The target is a putative aldolase from Pseudomonadota, and the sequence used here may be only one domain of the protein.

Target sequence: MDDAGAELLPAATPCFVMKVGHVPLVPYHRPGDPLAADLVAQTITRYGQQGTPIRAVMLSRLGPNVWHDSPAAAMATLEELEETAKLVHLSPTPPEPLTESQINDLRQTFGARW

The binder is a nanobody, a single antibody domain that usually grips its target with three variable loops, CDR1, CDR2 and CDR3. Residues in both chains are numbered sequentially along the sequences shown.

Starting design: QVQLQESGGGLVQPGGSLRLSCAASGSVDNIIGMGWYRQTPGNQRELVATIFFTGNLLYADSLKGRFTISRENAENTVYLQMNSLKPEDTAIYYCKYVASPGLGRLEYYWGQGTQVTVSS

Predicted starting complex, target first:
Amino acid sequence: MDDAGAELLPAATPCFVMKVGHVPLVPYHRPGDPLAADLVAQTITRYGQQGTPIRAVMLSRLGPNVWHDSPAAAMATLEELEETAKLVHLSPTPPEPLTESQINDLRQTFGARW
Amino acid sequence: QVQLQESGGGLVQPGGSLRLSCAASGSVDNIIGMGWYRQTPGNQRELVATIFFTGNLLYADSLKGRFTISRENAENTVYLQMNSLKPEDTAIYYCKYVASPGLGRLEYYWGQGTQVTVSS
């Protein structure tokens, strides 16, 4: 079985959890490969069915694909993803992810989709 | 285990140039960022420059305009072109990669360091 649940970033900050959500990793496929499109579609469906719909995937070696209800909202999502990457890279050690209790508080208080 | 190795350091006169390279011993997938840090004795490592997976660049303010970071797409090799070198640029330069190899955790890789000395 592939590495289902493989994701680009942990729950590094409340803002990342709330504004971006999960970012699954999609293994490398050549540009235009219909298998990649099928896998992305399956991934979107899977995350939606478990109540944690996604707004981005990371296509290995190709880069992130980000979407939202409008171009402005998609850009804001990408900006938060980039800020999270900056925080992670500049940290001297991997940041400790939010605990399940902390994530559940975000779900209850703000409707986080994690 | 992936290991990073810097090259291109050495002794150069003020005003000179050097190009540093960072090579990985294996494949590193899903790189969050690739960058350069430097360290002088008695101080912490400080950021020089980073390329993020989105293509965005970040430079330390004091170095912008003299140093250029770039990467080789096929091999995930990162370069630092250093121009107009000054004695205060003397330091050990380290490369750093941060990656997400697919297990929901981050992997941090550091090189061994390469000495850059700017002196007459």

Structures and binding outcomes alike were computed, not measured in a laboratory.

In the starting model, all three loops met the target. In CDR2, binder Phe53 packed among target Leu8, Met58, Pro64, Leu81 and Ala85, while Phe52 lay against target Ala85, Lys86 and His89. Binder Thr54 and Asn56 hydrogen-bonded to target Glu82. In CDR1, Ile32 packed on target Leu8, Leu9 and Ala85, and Asp29 formed a salt bridge with target Arg61. In CDR3, the side chains of Lys96, Ser100 and Tyr108 hydrogen-bonded to the target's backbone, and Leu106 packed on target Pro10 and Val88.

Each step below applied its edits to the baseline, meaning the best design so far.

### Step 1: Gly33Asp + Phe53Val

The outcome of Gly33Asp + Phe53Val was predicted to be a large loss of binding to the target. Gly33, in CDR1, had only grazed target His89. Phe53, in CDR2, had packed on target Leu8, Met58, Pro64, Leu81 and Ala85. With both edits, the model gave no dependable placement for the binder. Valine is hydrophobic but much smaller than phenylalanine, so it probably filled this greasy site poorly, though the effect of Asp33 cannot be separated. The baseline stayed as it was.

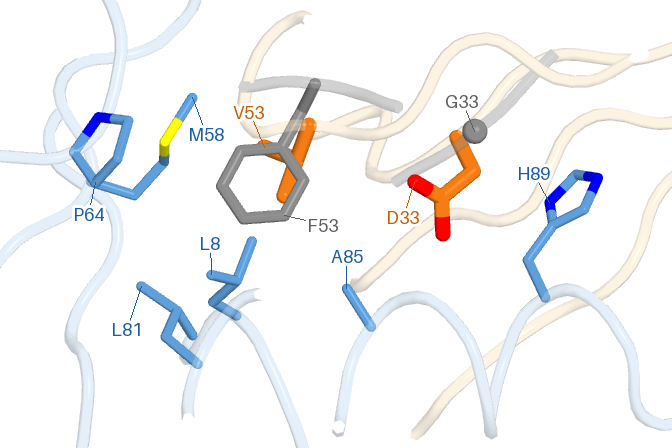
Gly33Asp and Phe53Val, with the old side chains in gray, the new ones in orange and target residues including Leu8, Met58, Leu81 and His89 in blue. Throughout, dashed lines are the polar contacts of just the one model drawn; a bond that most other predictions lack is treated as absent in the text.

### Step 2: Thr54His + Gly102Arg

Relative to the baseline, Thr54His + Gly102Arg was predicted to weaken the association with the target. In CDR2, His54 kept the hydrogen bond and packing with target Glu82 and added packing on target Pro64. In CDR3, Arg102 did little more than brush target Ala6. Tyr108 gained contacts with target Ser91 and Thr93, but Ser27, Asp29 and Asn30 lost their polar links to target Arg61 and Ser60. Those losses in CDR1 may explain the result. The baseline was unchanged.

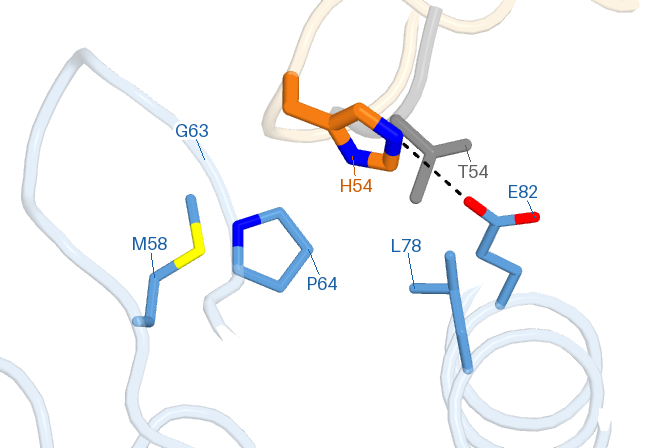
Thr54His beside target Met58, Pro64, Leu78 and Glu82.

### Step 3: Gly33Ser + Asn56Thr

The predicted effect of Gly33Ser + Asn56Thr on binding was favorable. Ser33, in CDR1, hydrogen-bonded to target His89 and packed on it, where glycine had barely reached. Thr56, in CDR2, kept the hydrogen bond to target Glu82 that Asn56 had made. Tyr108 also gained hydrogen bonds to the backbone of target Ser91 and Thr93, while Ser27 lost its bond to target Arg61. A small polar side chain at 33 probably helped, but the two edits were not tested apart. Both were carried forward in a new baseline.

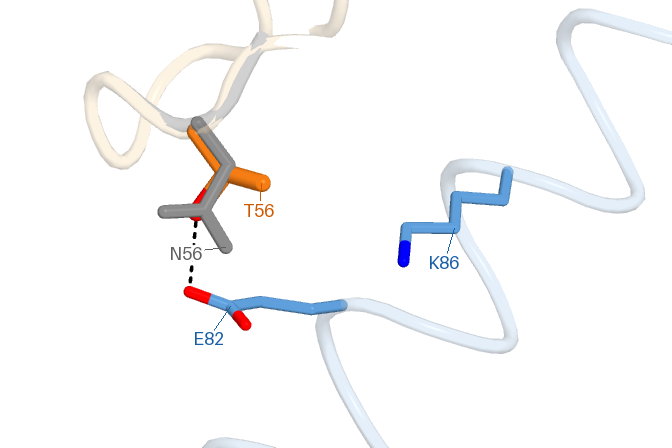
Asn56Thr beside target Glu82 and Lys86.

### Step 4: Lys96Pro + Tyr108Leu

The outcome of Lys96Pro + Tyr108Leu was predicted to be a large loss of binding to the target. Both positions are in CDR3. The Lys96 side chain had hydrogen-bonded to the backbone of target His89 and Ser91, and that of Tyr108 to the backbone of target Val88, Ser91 and Thr93. The edited design had no trustworthy pose. Neither proline nor leucine has a side chain able to make such bonds, so losing both sets at once is a plausible cause. The baseline was kept.

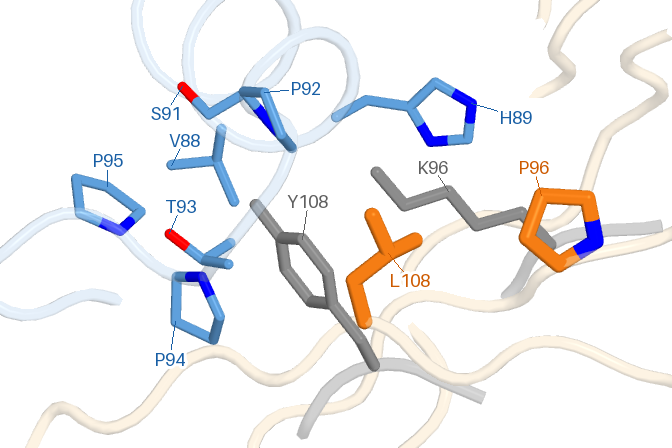
Lys96Pro and Tyr108Leu, laid onto the earlier pose, near target Val88, His89, Ser91, Thr93 and Pro94.

### Step 5: Phe52Gln + Gly104Val

Relative to the baseline, Phe52Gln + Gly104Val was predicted to weaken the association with the target by a large margin. In CDR2, Phe52 had packed on target Ala85, Lys86 and His89, whereas Gln52 only skimmed the first two. In CDR3, Val104 made slight contact with target Pro10 and Pro97. Elsewhere, Thr50 lost its hydrogen bond to target His89 and Ser100 its packing on target Leu8. Replacing a hydrophobic ring with a polar chain probably cost packing. The edits were not carried forward.

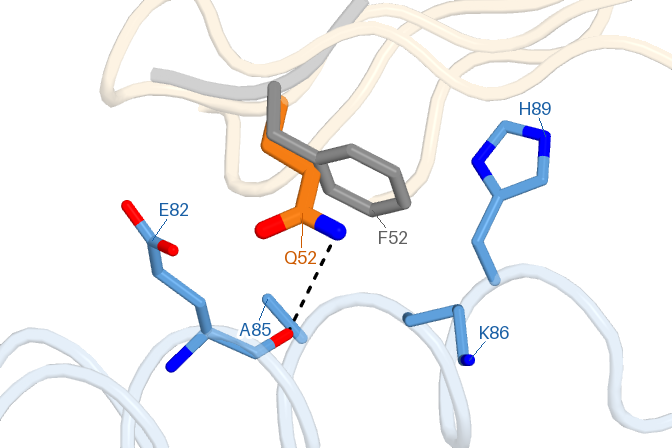
Phe52Gln beside target Glu82, Ala85, Lys86 and His89.

### Step 6: Asn30Arg + Phe53Ala

The predicted effect of Asn30Arg + Phe53Ala on binding was strongly unfavorable. Asn30, in CDR1, had packed on target Leu25 and hydrogen-bonded to target Ser60. Phe53 had packed on target Leu8, Met58, Pro64 and Leu81. No reliable arrangement emerged for the edited pair. Alanine is far smaller than phenylalanine and probably left much of that hydrophobic contact unmade, though Arg30 may have contributed. The baseline remained in place.

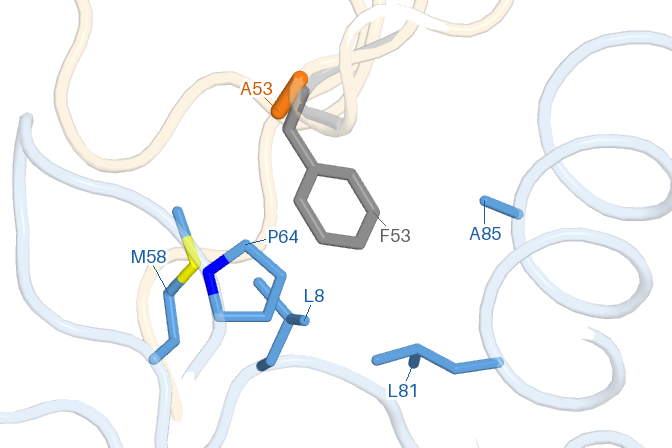
Phe53Ala, laid onto the earlier pose, among target Leu8, Met58, Pro64, Leu81 and Ala85.

### Step 7: Asn30Asp + Leu106Arg

The outcome of Asn30Asp + Leu106Arg was predicted to be a large loss of binding to the target. Asn30 had touched target Leu25 and Ser60, and Leu106, in CDR3, had packed on target Pro10 and Val88. After the edits, the model could not place the binder with any assurance. Arginine brings a positive charge to a spot where leucine met hydrophobic residues, which is a likely problem, but the pair was tested only together. The baseline did not change.

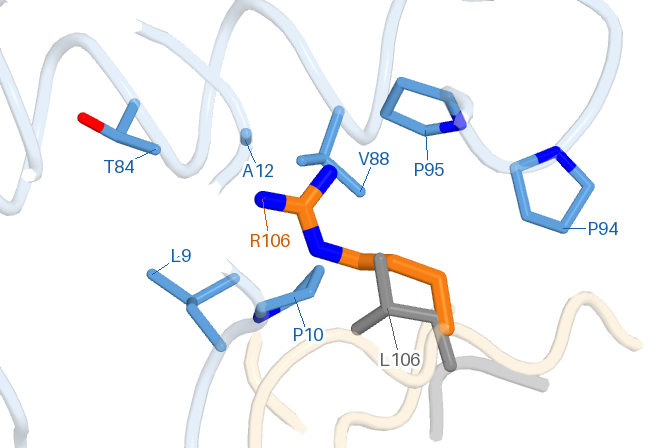
Leu106Arg, laid onto the earlier pose, near target Leu9, Pro10, Val88 and Pro95.

### Step 8: Ile32Phe + Phe52Glu

Relative to the baseline, Ile32Phe + Phe52Glu was predicted to weaken the association with the target greatly. Ile32, in CDR1, had packed on target Leu8, Leu9 and Ala85, and Phe52 on target Ala85, Lys86 and His89. The modelled complex lost its dependable pose. Glutamate is charged and cannot replace the hydrophobic packing of phenylalanine, a probable contributor, while the share due to Phe32 is unknown. The baseline was retained.

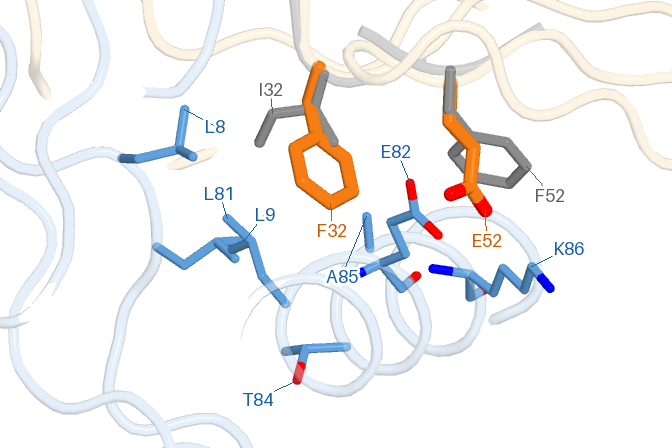
Ile32Phe and Phe52Glu, laid onto the earlier pose, near target Leu8, Leu9, Ala85 and Lys86.

### Step 9: Val28Ile + Phe52Leu + Ala99Leu

The predicted effect of Val28Ile + Phe52Leu + Ala99Leu on binding was essentially null. Leu52 still packed on target Ala85 and Lys86, but no longer on His89. Positions 28 and 99 had no steady target contact before or after. Phe53 gained packing on target Ala85, while Leu58 lost target Leu90, Val98 lost target His89, and Tyr108 lost one hydrogen bond, to the backbone of Ser91. Leucine's hydrophobic character probably preserved enough packing at 52 to limit the cost. With no gain, the baseline stood.

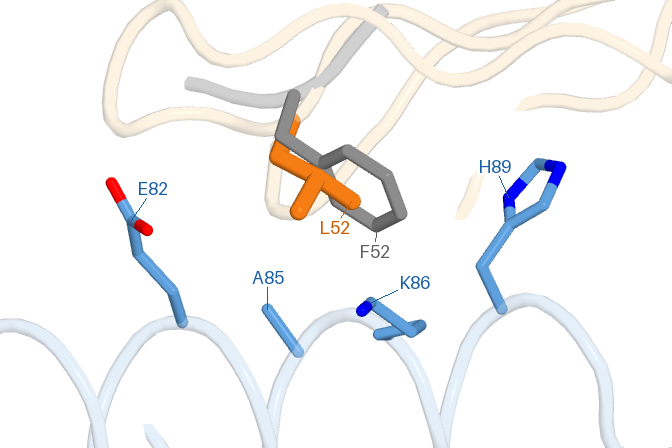
Phe52Leu beside target Glu82, Ala85, Lys86 and His89.

### Step 10: Ser100Pro + Leu103Asp

The outcome of Ser100Pro + Leu103Asp was predicted to be a gain in binding to the target. In CDR3, Ser100 had hydrogen-bonded to the backbone of target Glu7 and Leu8, whereas Pro100 packed on target Leu8 and Leu25. Leu103 had grazed target Ala6 and Glu7, and Asp103 made no steady contact. The neighboring Pro101 now packed on target Leu9 and Pro10. Added hydrophobic packing probably outweighed the lost hydrogen bonds, though the edits were not separated. Both entered the new baseline.

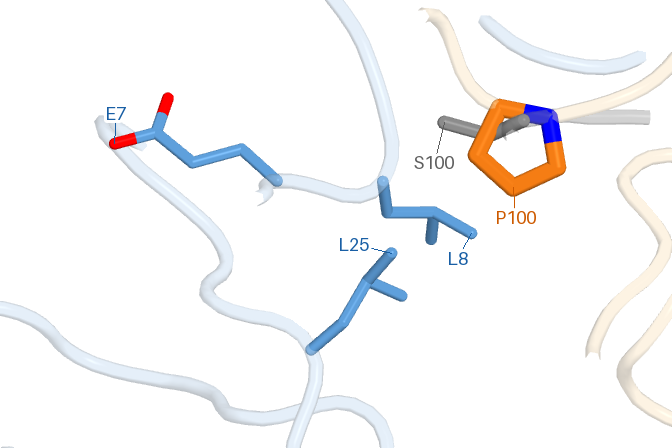
Ser100Pro beside target Glu7, Leu8 and Leu25.

### Step 11: Ile32Tyr + Tyr108Asn

Relative to the baseline, Ile32Tyr + Tyr108Asn was predicted to weaken the association with the target by a wide margin. Ile32 had packed on target Leu9 and Ala85. Tyr108 had hydrogen-bonded to the backbone of target Val88, Ser91 and Thr93 and packed on Ser91, Thr93 and Pro94. No convincing pose remained. Tyrosine is bulkier and more polar than isoleucine, so it may have suited the hydrophobic site at 32 badly, but the loss cannot be assigned to one edit. The baseline was preserved.

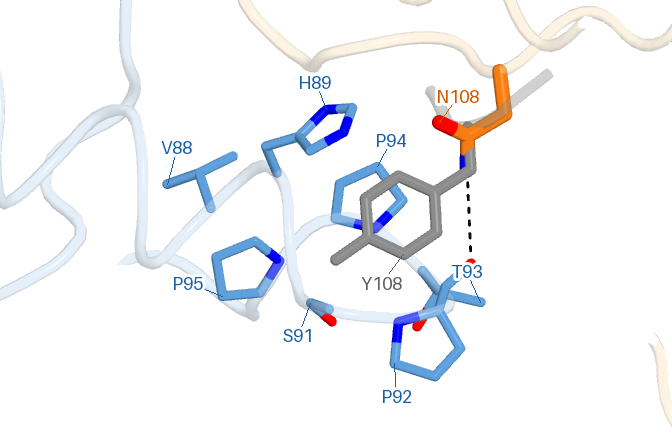
Tyr108Asn near target Val88, Ser91, Thr93 and Pro94.

### Step 12: Phe52Tyr + Arg105Tyr

The predicted effect of Phe52Tyr + Arg105Tyr on binding was unfavorable. Tyr52 packed on the same target residues as Phe52 had: Ala85, Lys86 and His89. In CDR3, Arg105 had formed a salt bridge with target Glu96, while Tyr105 packed on target Pro97 instead. Lys96 gained a hydrogen bond to the backbone of target Ser91. The lost charge pairing at 105 is a reasonable suspect, since packing at 52 was maintained. The baseline was left alone.

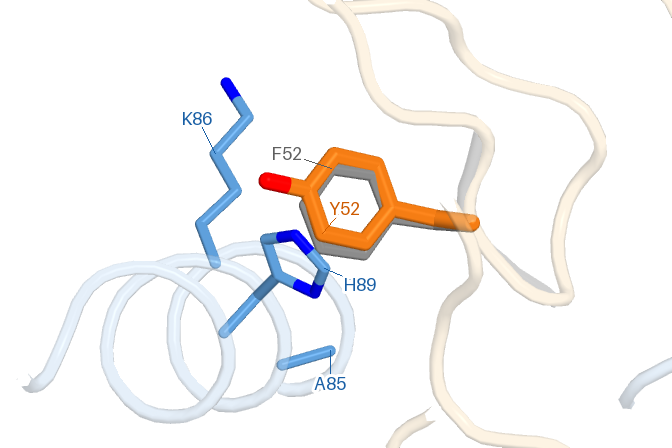
Phe52Tyr beside target Ala85, Lys86 and His89.

### Step 13: Val28Glu + Asp29Glu + Pro100Leu

The outcome of Val28Glu + Asp29Glu + Pro100Leu was predicted to be a large loss of binding to the target. Val28 and Asp29, in CDR1, had made only light contact near target Arg61, and Pro100 had packed on target Leu8 and Leu25. The edited binder could not be placed credibly. Leucine is also hydrophobic, and the two glutamates would carry negative charge near an arginine, so the earlier contacts do not explain the size of the loss. The baseline continued unchanged.

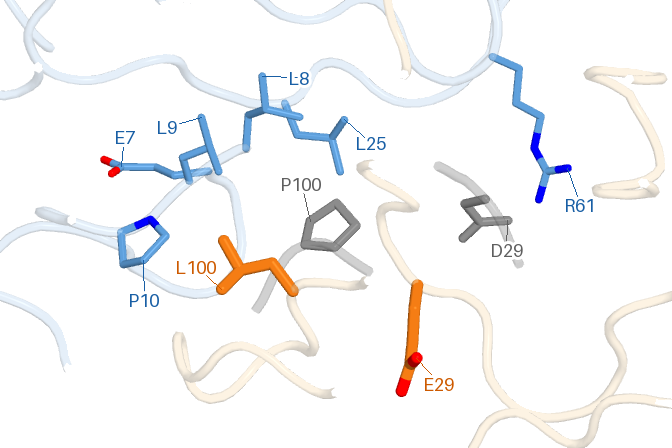
Asp29Glu and Pro100Leu near target Leu8, Leu25 and Arg61.

### Step 14: Asp29Asn + Gly35Glu

Relative to the baseline, Asp29Asn + Gly35Glu was predicted to weaken the association with the target severely. Asp29 had lightly touched target Ser60 and Arg61, and Gly35 had just reached target His89. The model offered no secure pose for the edited design. Glutamate puts a larger, charged side chain where glycine has none, which may have disturbed the close fit near His89, although Asn29 was present too. Neither edit was kept.

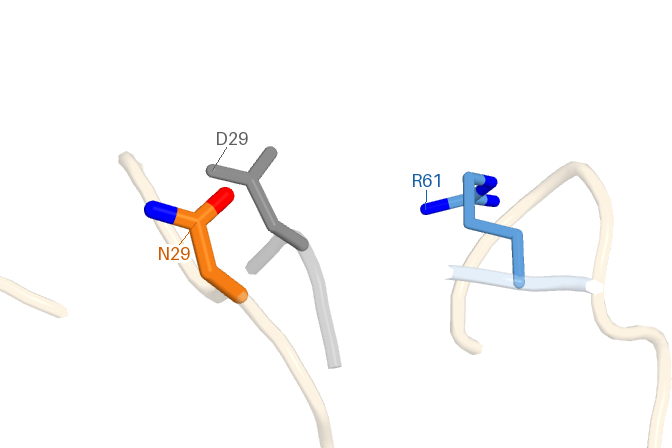
Asp29Asn, laid onto the earlier pose, beside target Arg61.

### Step 15: Phe52Leu + Ala99Pro + Pro101Ile

The predicted effect of Phe52Leu + Ala99Pro + Pro101Ile on binding was favorable. Leu52 packed on target Ala85 and Lys86, giving up His89. Ile101 packed on target Glu7, Leu9 and Pro10 and formed a backbone-to-backbone hydrogen bond with Leu8, whereas Pro101 had packed only on Leu9 and Pro10. Gly102 gained a similar backbone bond with target Glu7. Position 99 had no steady contact either way. The broader contact at 101 probably helped, though credit remains shared. All three edits joined the baseline.

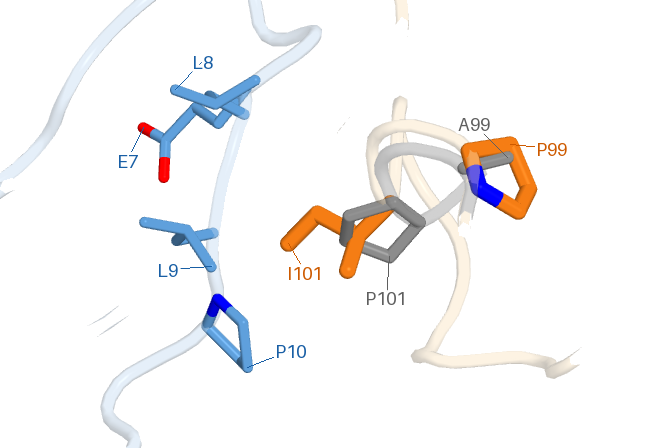
Ala99Pro and Pro101Ile near target Glu7, Leu8, Leu9 and Pro10.

### Step 16: Val98Tyr + Asp103Phe

The outcome of Val98Tyr + Asp103Phe was predicted to be a large loss of binding to the target. Tyr98 packed on target Val88 and His89, which Val98 had only skimmed, and Phe103 packed on target Gly5. Against these gains, Asp29 lost its packing and backbone hydrogen bond with target Arg61, and Ile32 its packing on target Ala85. These shifts do not clearly account for so large a drop. The baseline held.

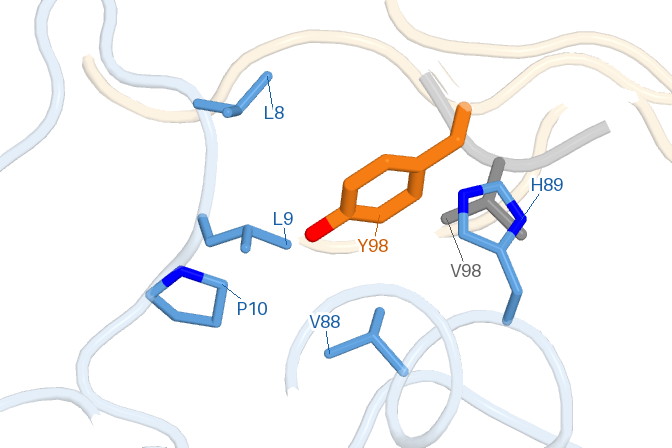
Val98Tyr near target Leu9, Pro10, Val88 and His89.

### Step 17: Asp29Asn + Asn30Asp + Tyr108Glu

Relative to the baseline, Asp29Asn + Asn30Asp + Tyr108Glu was predicted not to alter the association with the target appreciably. Asn29 replaced a salt bridge to target Arg61 with a hydrogen bond. Asp30 kept its hydrogen bond to target Ser60 and added one to the backbone of Arg61. Glu108 lost Tyr108's hydrogen bonds and packed only on target Pro94. The first two edits moved a negative charge one position along, still near Arg61, which may have softened the cost. The baseline was not replaced.

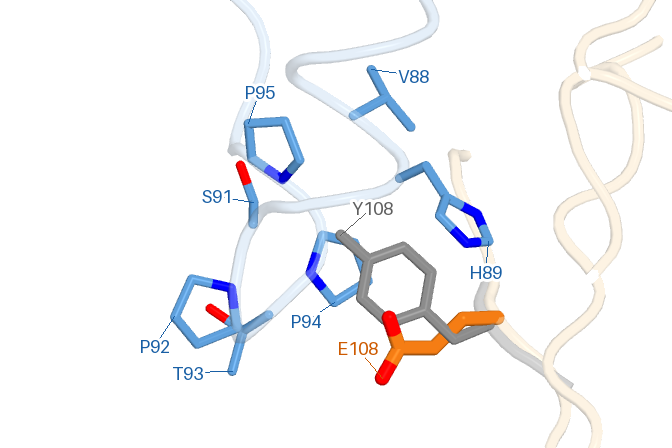
Tyr108Glu near target Val88, Ser91, Thr93 and Pro94.

### Step 18: Ile32Tyr + Tyr108Leu

The predicted effect of Ile32Tyr + Tyr108Leu on binding was strongly unfavorable. Ile32 had packed on target Leu8, Leu9 and Ala85, and Tyr108 had held the backbone of target Val88, Ser91 and Thr93. No sound pose survived. Because Glu108 had been tolerated in step 17 without those hydrogen bonds, the bulkier, more polar Tyr32 is the likelier culprit, but no variant isolates it. The baseline stood.

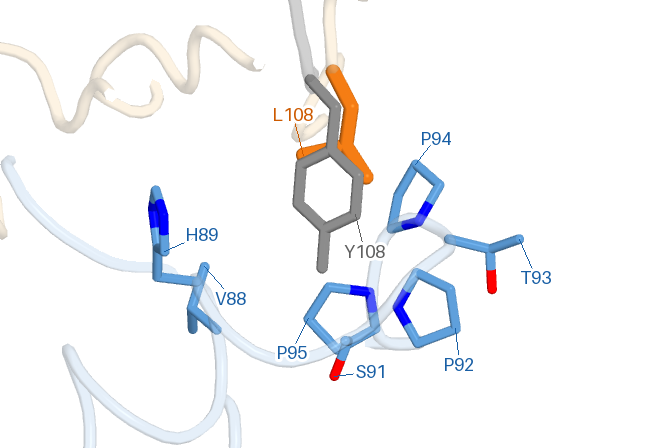
Tyr108Leu near target Val88, Ser91, Thr93 and Pro94.

### The final design

The best design overall was the baseline set in step 15, which combined the edits of steps 3, 10 and 15: Gly33Ser, Phe52Leu, Asn56Thr, Ala99Pro, Ser100Pro, Pro101Ile and Leu103Asp. It was predicted to bind far better than the starting design, with a confidently modelled interface.

Final design: QVQLQESGGGLVQPGGSLRLSCAASGSVDNIISMGWYRQTPGNQRELVATILFTGTLLYADSLKGRFTISRENAENTVYLQMNSLKPEDTAIYYCKYVPPIGDGRLEYYWGQGTQVTVSS

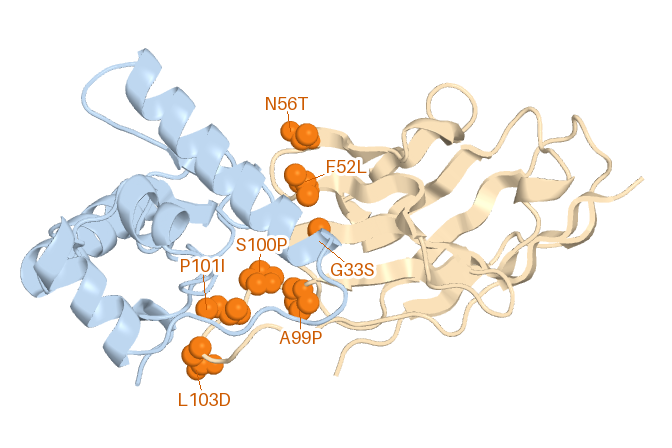
The whole final complex, with the target in pale blue, the binder in pale orange and the side chains that differ from the start as orange spheres.

### What this target wants from a binder

The predictions favor a hydrophobic core with polar contacts around it. At binder position 53, they favor a large hydrophobic side chain such as phenylalanine against target Leu8, Met58, Pro64, Leu81 and Ala85; both smaller replacements came with large losses, though always beside another edit. At 32, isoleucine looks best, since every set with an aromatic there failed. At 52, leucine or phenylalanine suits target Ala85 and Lys86, while glutamine and glutamate are best avoided. Leucine at 106 fits target Pro10 and Val88, and arginine there is a risk.

In CDR3, Pro100 and Ile101 appear to suit target Leu8, Leu9, Pro10 and Leu25. Around this core, serine at 33 can hydrogen-bond to target His89, and threonine at 54 and 56 to target Glu82. A negative charge at 29 or 30 sits well near target Arg61, and keeping Arg105 opposite target Glu96 seems prudent. Lys96 reaches the target's backbone and is worth keeping.

Tyr108 makes many contacts, yet its importance is unsettled, because glutamate was tolerated there in one combination. The predictions also advise against acidic side chains at 33 and 35, close to target His89. Since edits always came in groups, these preferences are inferences to test one change at a time.